Substitutions in a nanobody against a DUF2795 domain

A site made of a loop beside a helix poses a mixed chemical problem. The loop offers backbone groups that can hydrogen-bond with a partner, the helix offers small hydrophobic patches between long basic side chains, and any charge that a binder covers must give up some of its water. Such a site is found on the target here, a DUF2795 domain-containing protein from Pararobbsia, whose sequence may represent one domain of the protein. All structures and outcomes below are predictions from a structural model, plausible but untested by experiment.

The target sequence is: MSDHRDKRASRPAHSSASRGTRLPNPIEVQKALGGLAYPASKRALVECARARGAKHEIVSTLDQLPDGDYVGPAAISRAMGKLWH

The starting binder, a nanobody of 125 residues, is: DVQLVESGGGSVQAGGSLRLSCAASGKTFRIQAMGWFRQAPGKEREGVAAGMTGGGLTYYADSVKGRFTVSLDNAENTVYLQMNSLKPEDTALYYCAAADFPGFLTISREFYDYWGQGTQVTVSS

This is the structural model for those sequences.
């Protein structure tokens, strides 16, 4: 069951007003994704974070990212910035 | 700023092939990815395939994997879509799109900043 767009850990980000209030600590995100090989799909981000024992809010935020291939950590940060503000 | 012009649409029988082209002009240095979207009557515009201008990375909708191939000619700022084994459900208006978003390849339309006017593909049974 690899394709379902499960929209949410707890709650989807608010539409245009959802930015900033849900963005996790960037250093904690970086730690959650340590050792990940790039490019990586959204699913790979979530699986890596889970395997490393990341907090639920970090896993939830990664799961809300759009589907696609992320070339590196900077792209993940940019996508979060675009979607959360 | 960036202009996109599609070509290559037309009518074909099921099982046939078509090749779409899209040339970008203007401030093409902004373009990080180019891709193809389509909209059938009564449906929302959906992503089909995309490629990064700076790498060999491509991304496809599940419905077209194995049948469609996206490729980019970076020197000409042109993206192509080779469509093989066409089916009636591939009938749609096909749009070229370009993204100014580094390091993330997607077919989610909200990441695409520049759009062409579309070229029609009709596949009859």
């Amino acid at each position: 069951m690899s394709d379902h767009r499960d929209k949410r850990a707890s709650r989807p980000a608010h539409s245009s007003a959802s930015r900033g209030t849900r963005l996790p600590n960037p250093i904690e995100v970086q730690k959650a994704l340590g050792g990940l090989a790039y490019p990586a799909s959204k699913r790979a981000l979530v699986e890596c974070a889970r395997a490393r024992g990341a907090k639920h809010e970090i896993v939830s935020t990664l799961d809300q990212l759009p589907d696609g291939d992320y070339v590196g950590p900077a792209a993940i940060s940019r996508a979060m910035g675009k979607l959360w503000h | 700023d960036v202009q996109l012009v599609e070509s290559g649409g037309g009518s074909v029988q099921a099982g046939g092939s078509l090749r779409l082209s899209c040339a970008a002009s203007g401030k093409t240095f902004r373009i990080q990815a180019m891709g193809w979207f389509r909209q059938a009557p009564g449906k929302e515009r959906e992503g089909v395939a995309a490629g990064m201008t700076g790498g060999g990375l491509t991304y496809y909708a599940d419905s077209v994997k194995g049948r469609f191939t996206v490729s980019l000619d970076n020197a000409e700022n042109t993206v192509y879509l080779q469509m093989n084994s066409l089916k009636p459900e591939d009938t749609a208006l096909y749009y070229c799109a370009a993204a100014d978003f580094p390091g993330f390849l997607t077919i989610s339309r909200e990441f695409y900043d520049y759009w062409g006017q579309g070229t029609q593909v009709t596949v009859s049974s």

Numbering runs sequentially along each chain and follows no antibody scheme. The target's loop runs from P66 to V71 and includes the acidic D67 and D69, while its helix presents A75, R78, A79, K82 and L83.

The nanobody meets this site mainly through CDR3, its third binding loop. G103 and L105 form backbone-to-backbone hydrogen bonds with target V71 and D69, respectively, and T106 bonds to the backbone of target D67. F101, P102, F104 and F111 pack against the helix and loop. From CDR2, M52 rests on target V71, and Y59 on target G68 and D69. Each mutant is compared with the parent sequence, meaning the best design so far, and substitutions always refer to the binder.

The first mutant, P102F, ranks far worse than the starting design. The CDR3 proline packs against target R78 and hydrogen-bonds to it through its backbone, whereas with phenylalanine no reliable pose is found. A large aromatic ring may not fit where the compact proline sits. The parent sequence is unchanged.

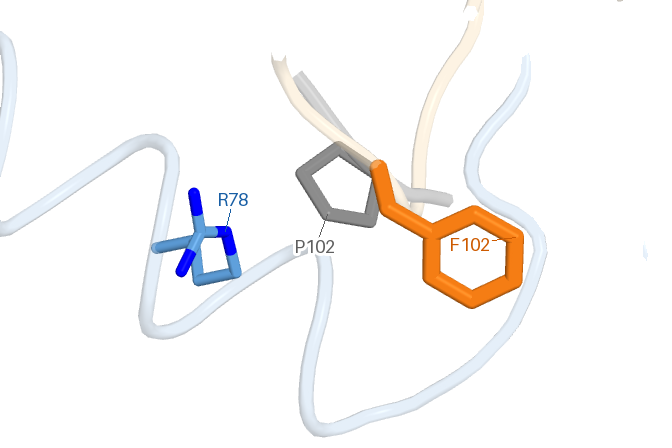
P102F beside target R78, with the old side chain in gray, the new one in orange and the target in blue. The close-ups each come from a single predicted structure, whose polar contacts are dashed; some don't hold up in repeat predictions, and the text doesn't count them.

The CDR3 triple mutant R109K/E110L/F111W ranks better and becomes the parent sequence. Position 109 has no stable target contact with either side chain, and position 110 only grazes target K82 before and after. F111 lies against target P66, K82 and L83, and tryptophan keeps all three while also reaching A79. Its larger ring plausibly covers more of this hydrophobic patch, but the gain cannot be assigned to any one of the three substitutions.

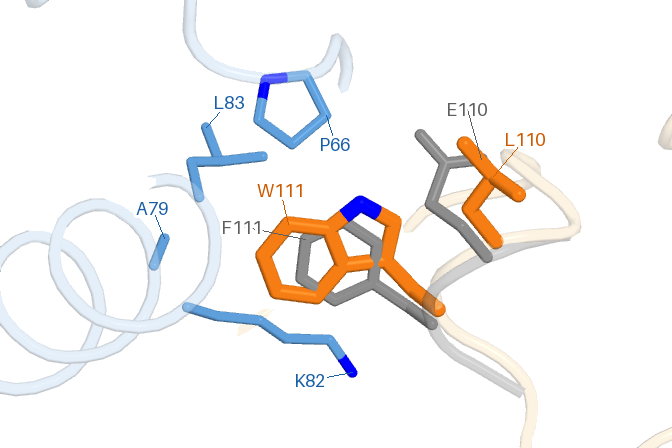
F111W and E110L with target P66, A79, K82 and L83.

With F101L, the design ranks far worse and is set aside. F101 of CDR3 lies across target R78, A79 and K82, and the leucine mutant has no dependable pose. Arginine and lysine have long hydrocarbon stems that pack well against a flat ring, and their charges can interact with its face. Leucine probably cannot stand in for that ring.

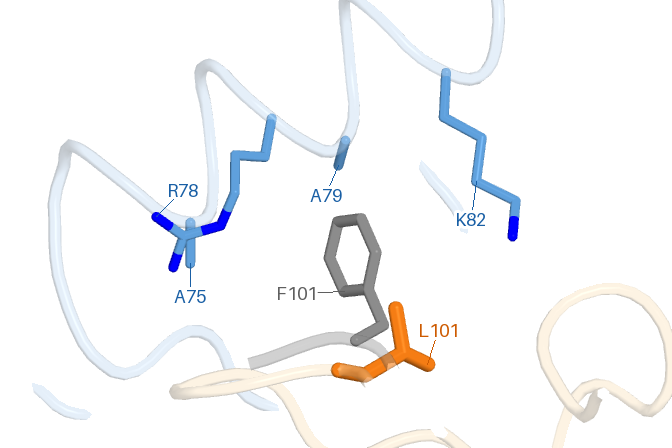
F101L, with the mutant laid onto the earlier design's pose, beside target A75, R78, A79 and K82.

The same exchange further along CDR3, F104L, ranks better and is carried forward. Phenylalanine touches every target residue from P66 to Y70, while leucine touches only G68 and Y70. A wider footprint is therefore not always an advantage. The smaller side chain may let the neighboring backbone settle more comfortably against the target loop, although the contacts alone do not explain the gain.

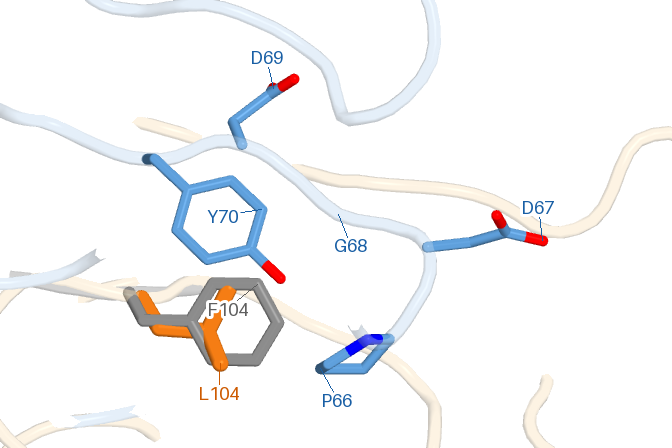
F104L against target P66, D67, G68, D69 and Y70.

P102E ranks about level with this new parent sequence and is not adopted. Glutamate keeps the backbone hydrogen bond to target R78 but loses proline's packing, and no salt bridge appears despite the opposite charges. Proline is thus replaceable, perhaps because a flexible, polar side chain can turn toward water and leave the backbone in place.

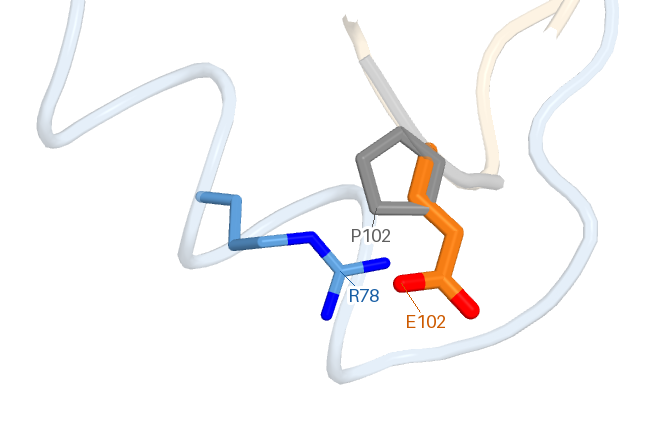
P102E beside target R78.

In CDR2, Y59F leaves the ranking essentially unchanged, so tyrosine stays. The contact slides along the target loop, from G68 and D69 to D67 and G68. Phenylalanine is tyrosine without its hydroxyl group, which suggests that the hydroxyl contributes little here.

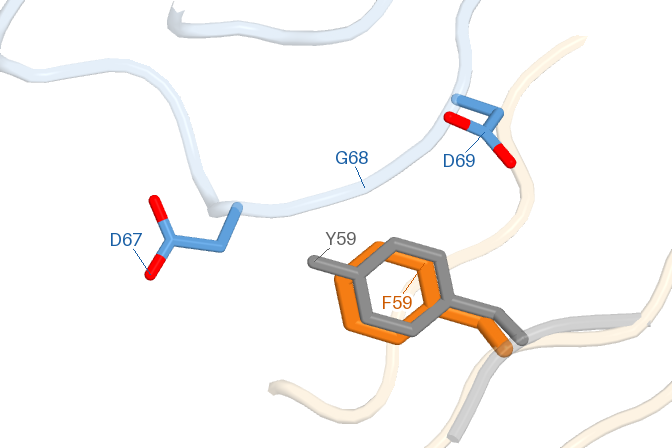
Y59F with target D67, G68 and D69.

F101L, now made in the parent sequence that carries L104, again ranks far worse. This time there is a pose to inspect, and leucine touches target R78 but has lost A79 and K82. This supports the idea that the ring is needed to span the helix surface, and F101 is retained.

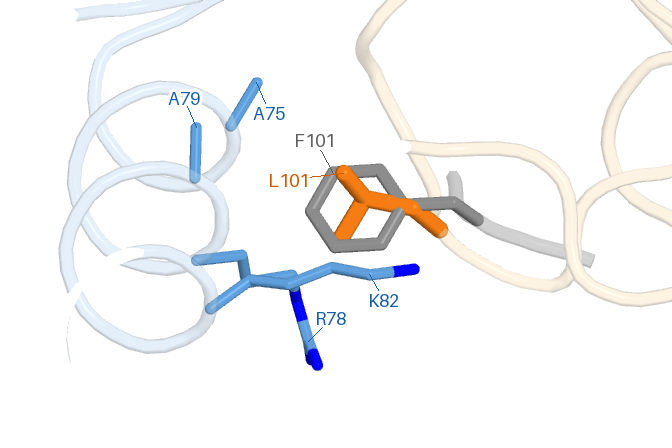
F101L with target A75, R78, A79 and K82.

T58R ranks much the same as the parent sequence and is not kept. Both threonine and arginine at this CDR2 position only brush target D69. A positive charge near an aspartate looks attractive, but no salt bridge forms, and charges that remain surrounded by water usually gain little from each other.

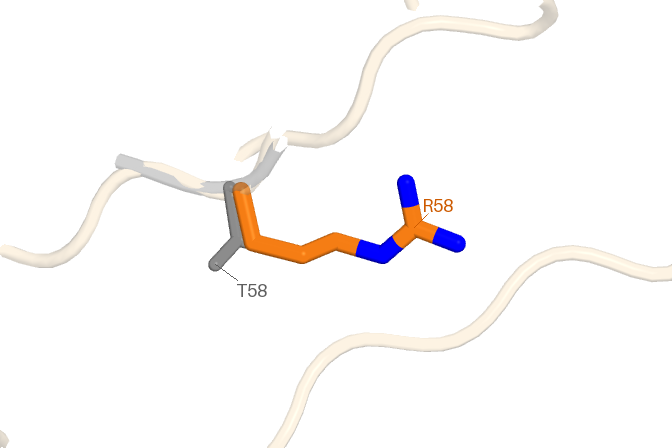
T58R, with no target residue close enough to be drawn.

The combination L57E/Y59N/L110F ranks far worse and is discarded. In the parent sequence, L57 packs against target P39, Y59 lies on target G68 and D69, and L110 skims target K82. The mutant cannot be placed with confidence. Making two CDR2 packing residues polar could weaken that side of the interface, but the new ring at 110 may also contribute.

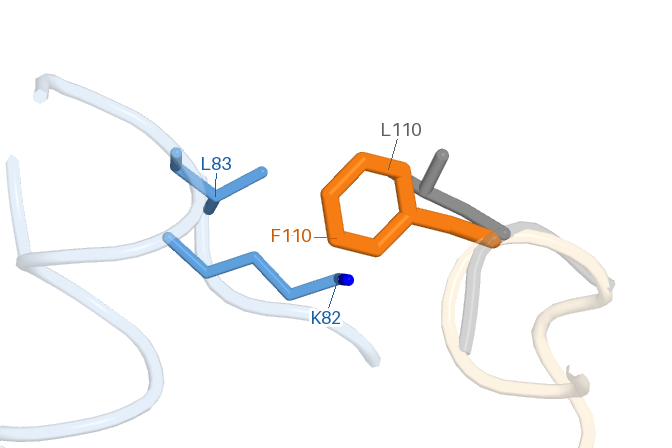
L110F, with the mutant laid onto the earlier design's pose, near target K82 and L83.

P102I also ranks far worse, so proline remains. Isoleucine makes only glancing contact with target A75 and R78, the backbone hydrogen bond to R78 is gone, and binder M52 loses its contact with target V71. Isoleucine branches right next to the backbone and phenylalanine carries a rigid ring, while the tolerated glutamate is slender near the chain. Position 102 therefore seems to have little room for hydrophobic bulk.

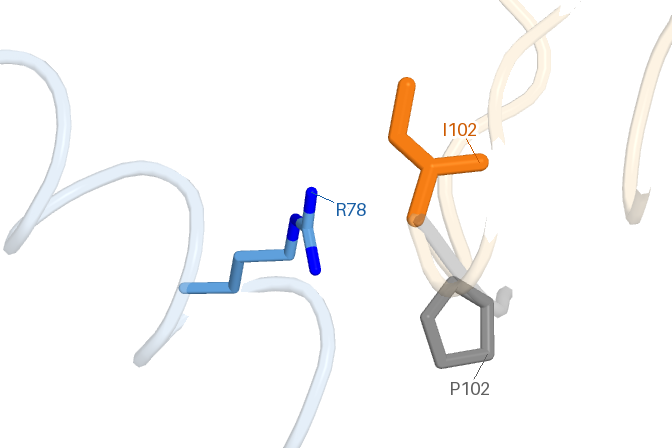
P102I beside target R78, with the old binder laid onto the new pose.

When W111E is introduced, the design ranks far worse, and tryptophan is kept. Glutamate still touches target P66 and gains a salt bridge with K82, but the ring's packing against K82 and L83 is lost. An exposed ion pair apparently cannot repay the loss of a broad hydrophobic contact. This shows that position 111 matters, though not whether tryptophan alone improves on phenylalanine.

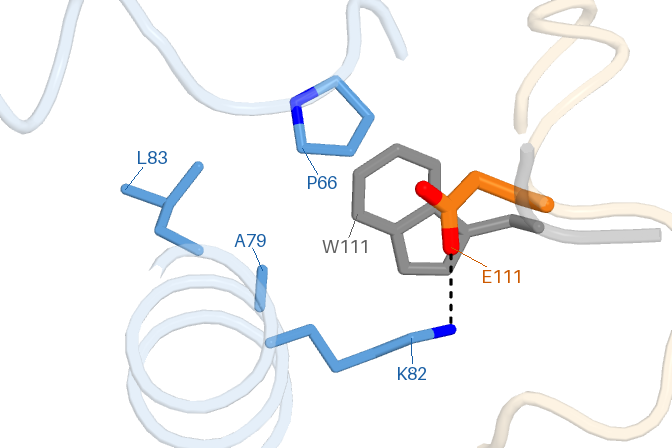
W111E with target P66, A79, K82 and L83.

L105H ranks far worse and is dropped as well. Histidine preserves the backbone hydrogen bond with target D69 and adds packing on V71, but the whole pose shifts. Binder D100 gains a salt bridge with target R78, F101 picks up target A74, and L104 picks up target D69. In exchange, M52 leaves target V71, Y59 leaves target D69, and F101 leaves target A79. The polar ring may displace M52 and tilt the binder, and the new contacts do not compensate.

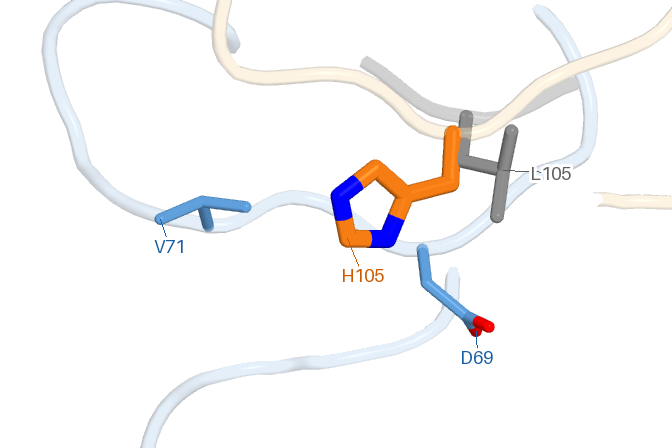
L105H with target D69 and V71.

The mutant M52F/L57V/P102E ranks far worse, leaving the parent sequence in place. Positions 52 and 57 lose their hold on target V71 and P39, and E102 gives up target R78 and merely brushes V71. The pose moves again: Y59 comes off the target loop, F101 trades target A79 for A74 and A75, and D100 pairs with target R78. Since P102E is tolerated alone, suspicion falls on the CDR2 substitutions, separately, together or in combination with the glutamate.

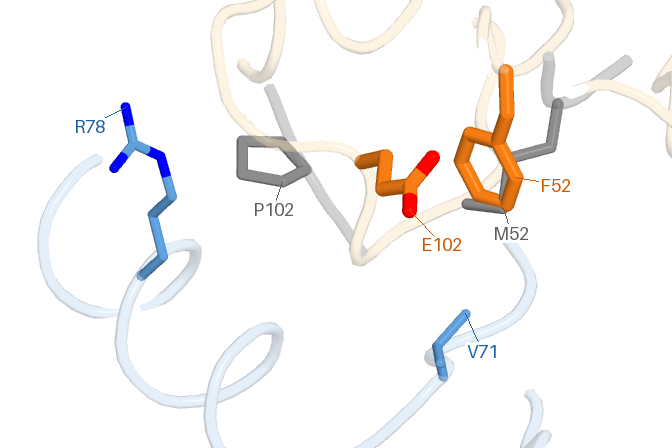
P102E and M52F with target V71 and R78.

L110H makes no real difference to the ranking and is not taken up. Histidine, like leucine, makes only marginal contact with target K82. This CDR3 position sits at the rim of the interface, which probably explains why it accepts both a polar ring and a hydrophobic chain.

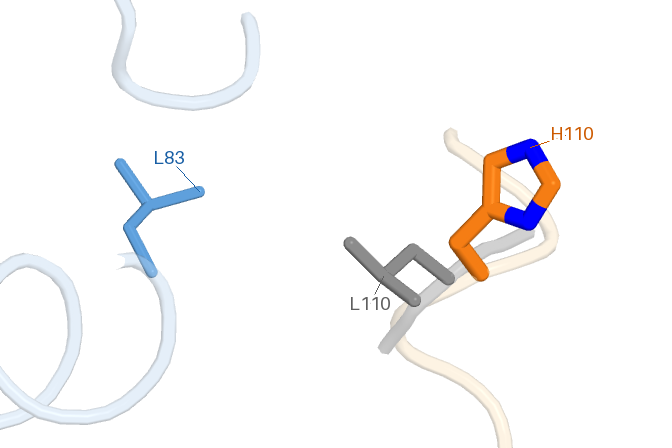
L110H near target L83.

S108D, also in CDR3, ranks better and joins the parent sequence. Serine and aspartate both just graze target P66, so the contacts offer no explanation. Aspartate might steady the binder's own loop or suit the positive charge of the target helix from a distance, but both ideas are conjecture.

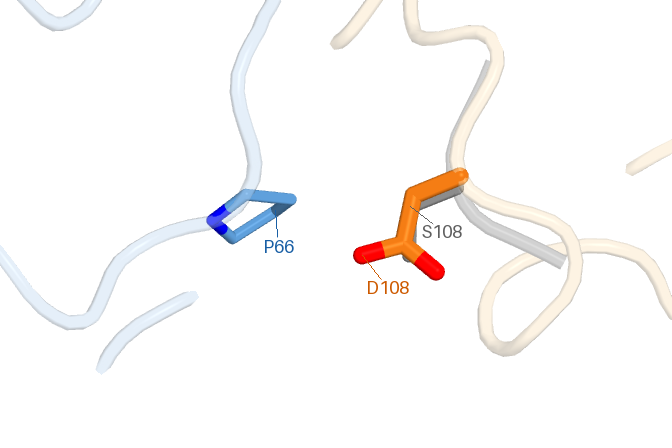
S108D near target P66.

Y59L ranks on a par with the updated parent sequence, which keeps its tyrosine. Packing against target G68 and D69 fades to a light touch with leucine. Together with Y59F, this suggests that neither the hydroxyl nor the aromatic ring is essential at position 59.

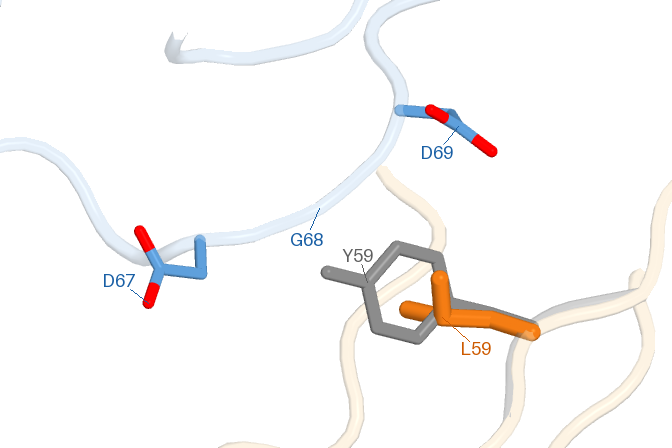
Y59L with target D67, G68 and D69.

P102E, now in the presence of D108, once more ranks about the same and is left out. As before, the packing against target R78 disappears while the backbone hydrogen bond survives. That bond appears to matter more than the proline ring does.

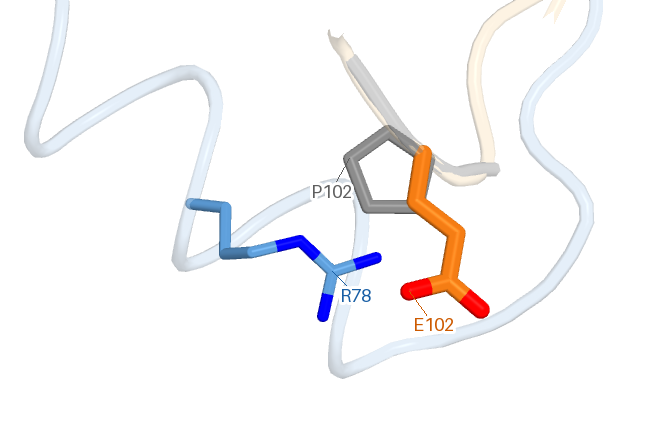
P102E beside target R78, with the old binder laid onto the new pose.

For T53V/G56P/P102E, the ranking is again little changed, and the parent sequence stands. CDR2 positions 53 and 56 have no lasting target contact before or after, and E102 holds its backbone bond to target R78. Unlike the earlier triple mutant containing P102E, this one spares M52 and L57, which may be why it is tolerated.

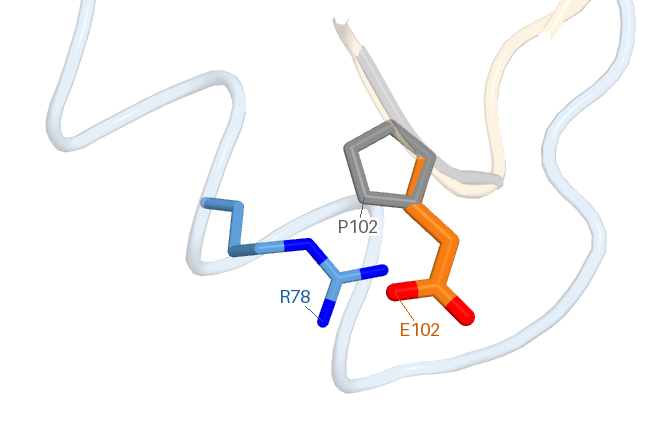
P102E beside target R78.

L57I/L105I/T106I ranks far worse and is not retained. In the parent sequence, L57 rests on target P39, while L105 and T106 hydrogen-bond to the backbone of target D69 and D67. No trustworthy pose emerges for the mutant. Isoleucine removes the hydroxyl at 106 and moves the branch point toward the backbone at 57 and 105. Any of these changes could upset the fit, and their effects cannot be separated.

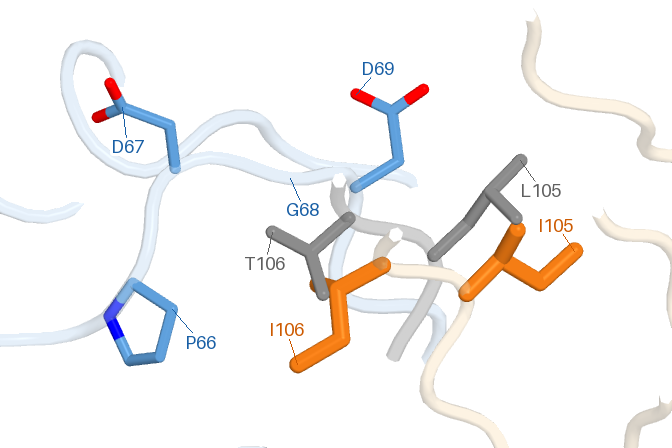
T106I and L105I with target P66, D67, G68 and D69.

The best design overall is F104L/S108D/R109K/E110L/F111W, which ranks far better than the start and has a confidently predicted interface. Its sequence is: DVQLVESGGGSVQAGGSLRLSCAASGKTFRIQAMGWFRQAPGKEREGVAAGMTGGGLTYYADSVKGRFTVSLDNAENTVYLQMNSLKPEDTALYYCAAADFPGLLTIDKLWYDYWGQGTQVTVSS

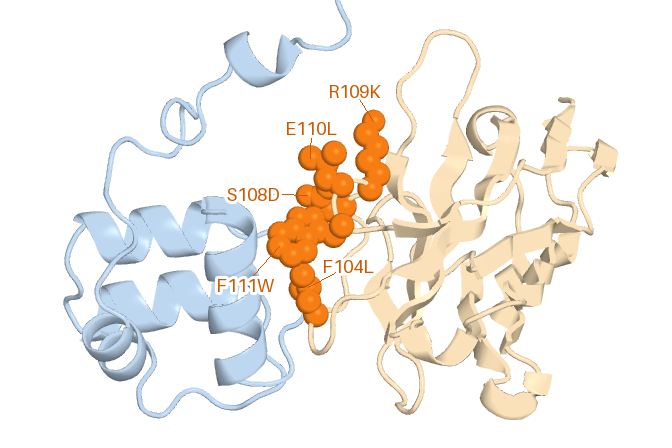
The final complex, with the target in pale blue, the binder in pale orange and the side chains that differ from the start as orange spheres.

Against this target, the predictions favor a CDR3 that follows the loop with hydrogen bonds and covers the helix with aromatic rings. The bonds run from binder G103, L105 and T106 to the backbone of target V71, D69 and D67. Position 101 needs a ring such as phenylalanine across target R78, A79 and K82, and position 111 is well served by tryptophan over target P66, A79, K82 and L83. Leucine is preferred to phenylalanine at 104 and to histidine at 105. Position 102 accepts proline or glutamate, both of which keep the backbone bond to target R78, and aspartate is favored at 108 for reasons that remain unclear.

In CDR2, M52 on target V71 and L57 on target P39 are worth preserving, although neither is tested alone. Binder positions 53, 56, 58, 59 and 110 tolerate at least some change. The predictions argue against hydrophobic bulk at 102, a smaller aliphatic side chain at 101, and trading the ring at 111 for a salt bridge. They also disfavor substitutions that shift the pose away from target V71 and A79, even when new contacts appear elsewhere.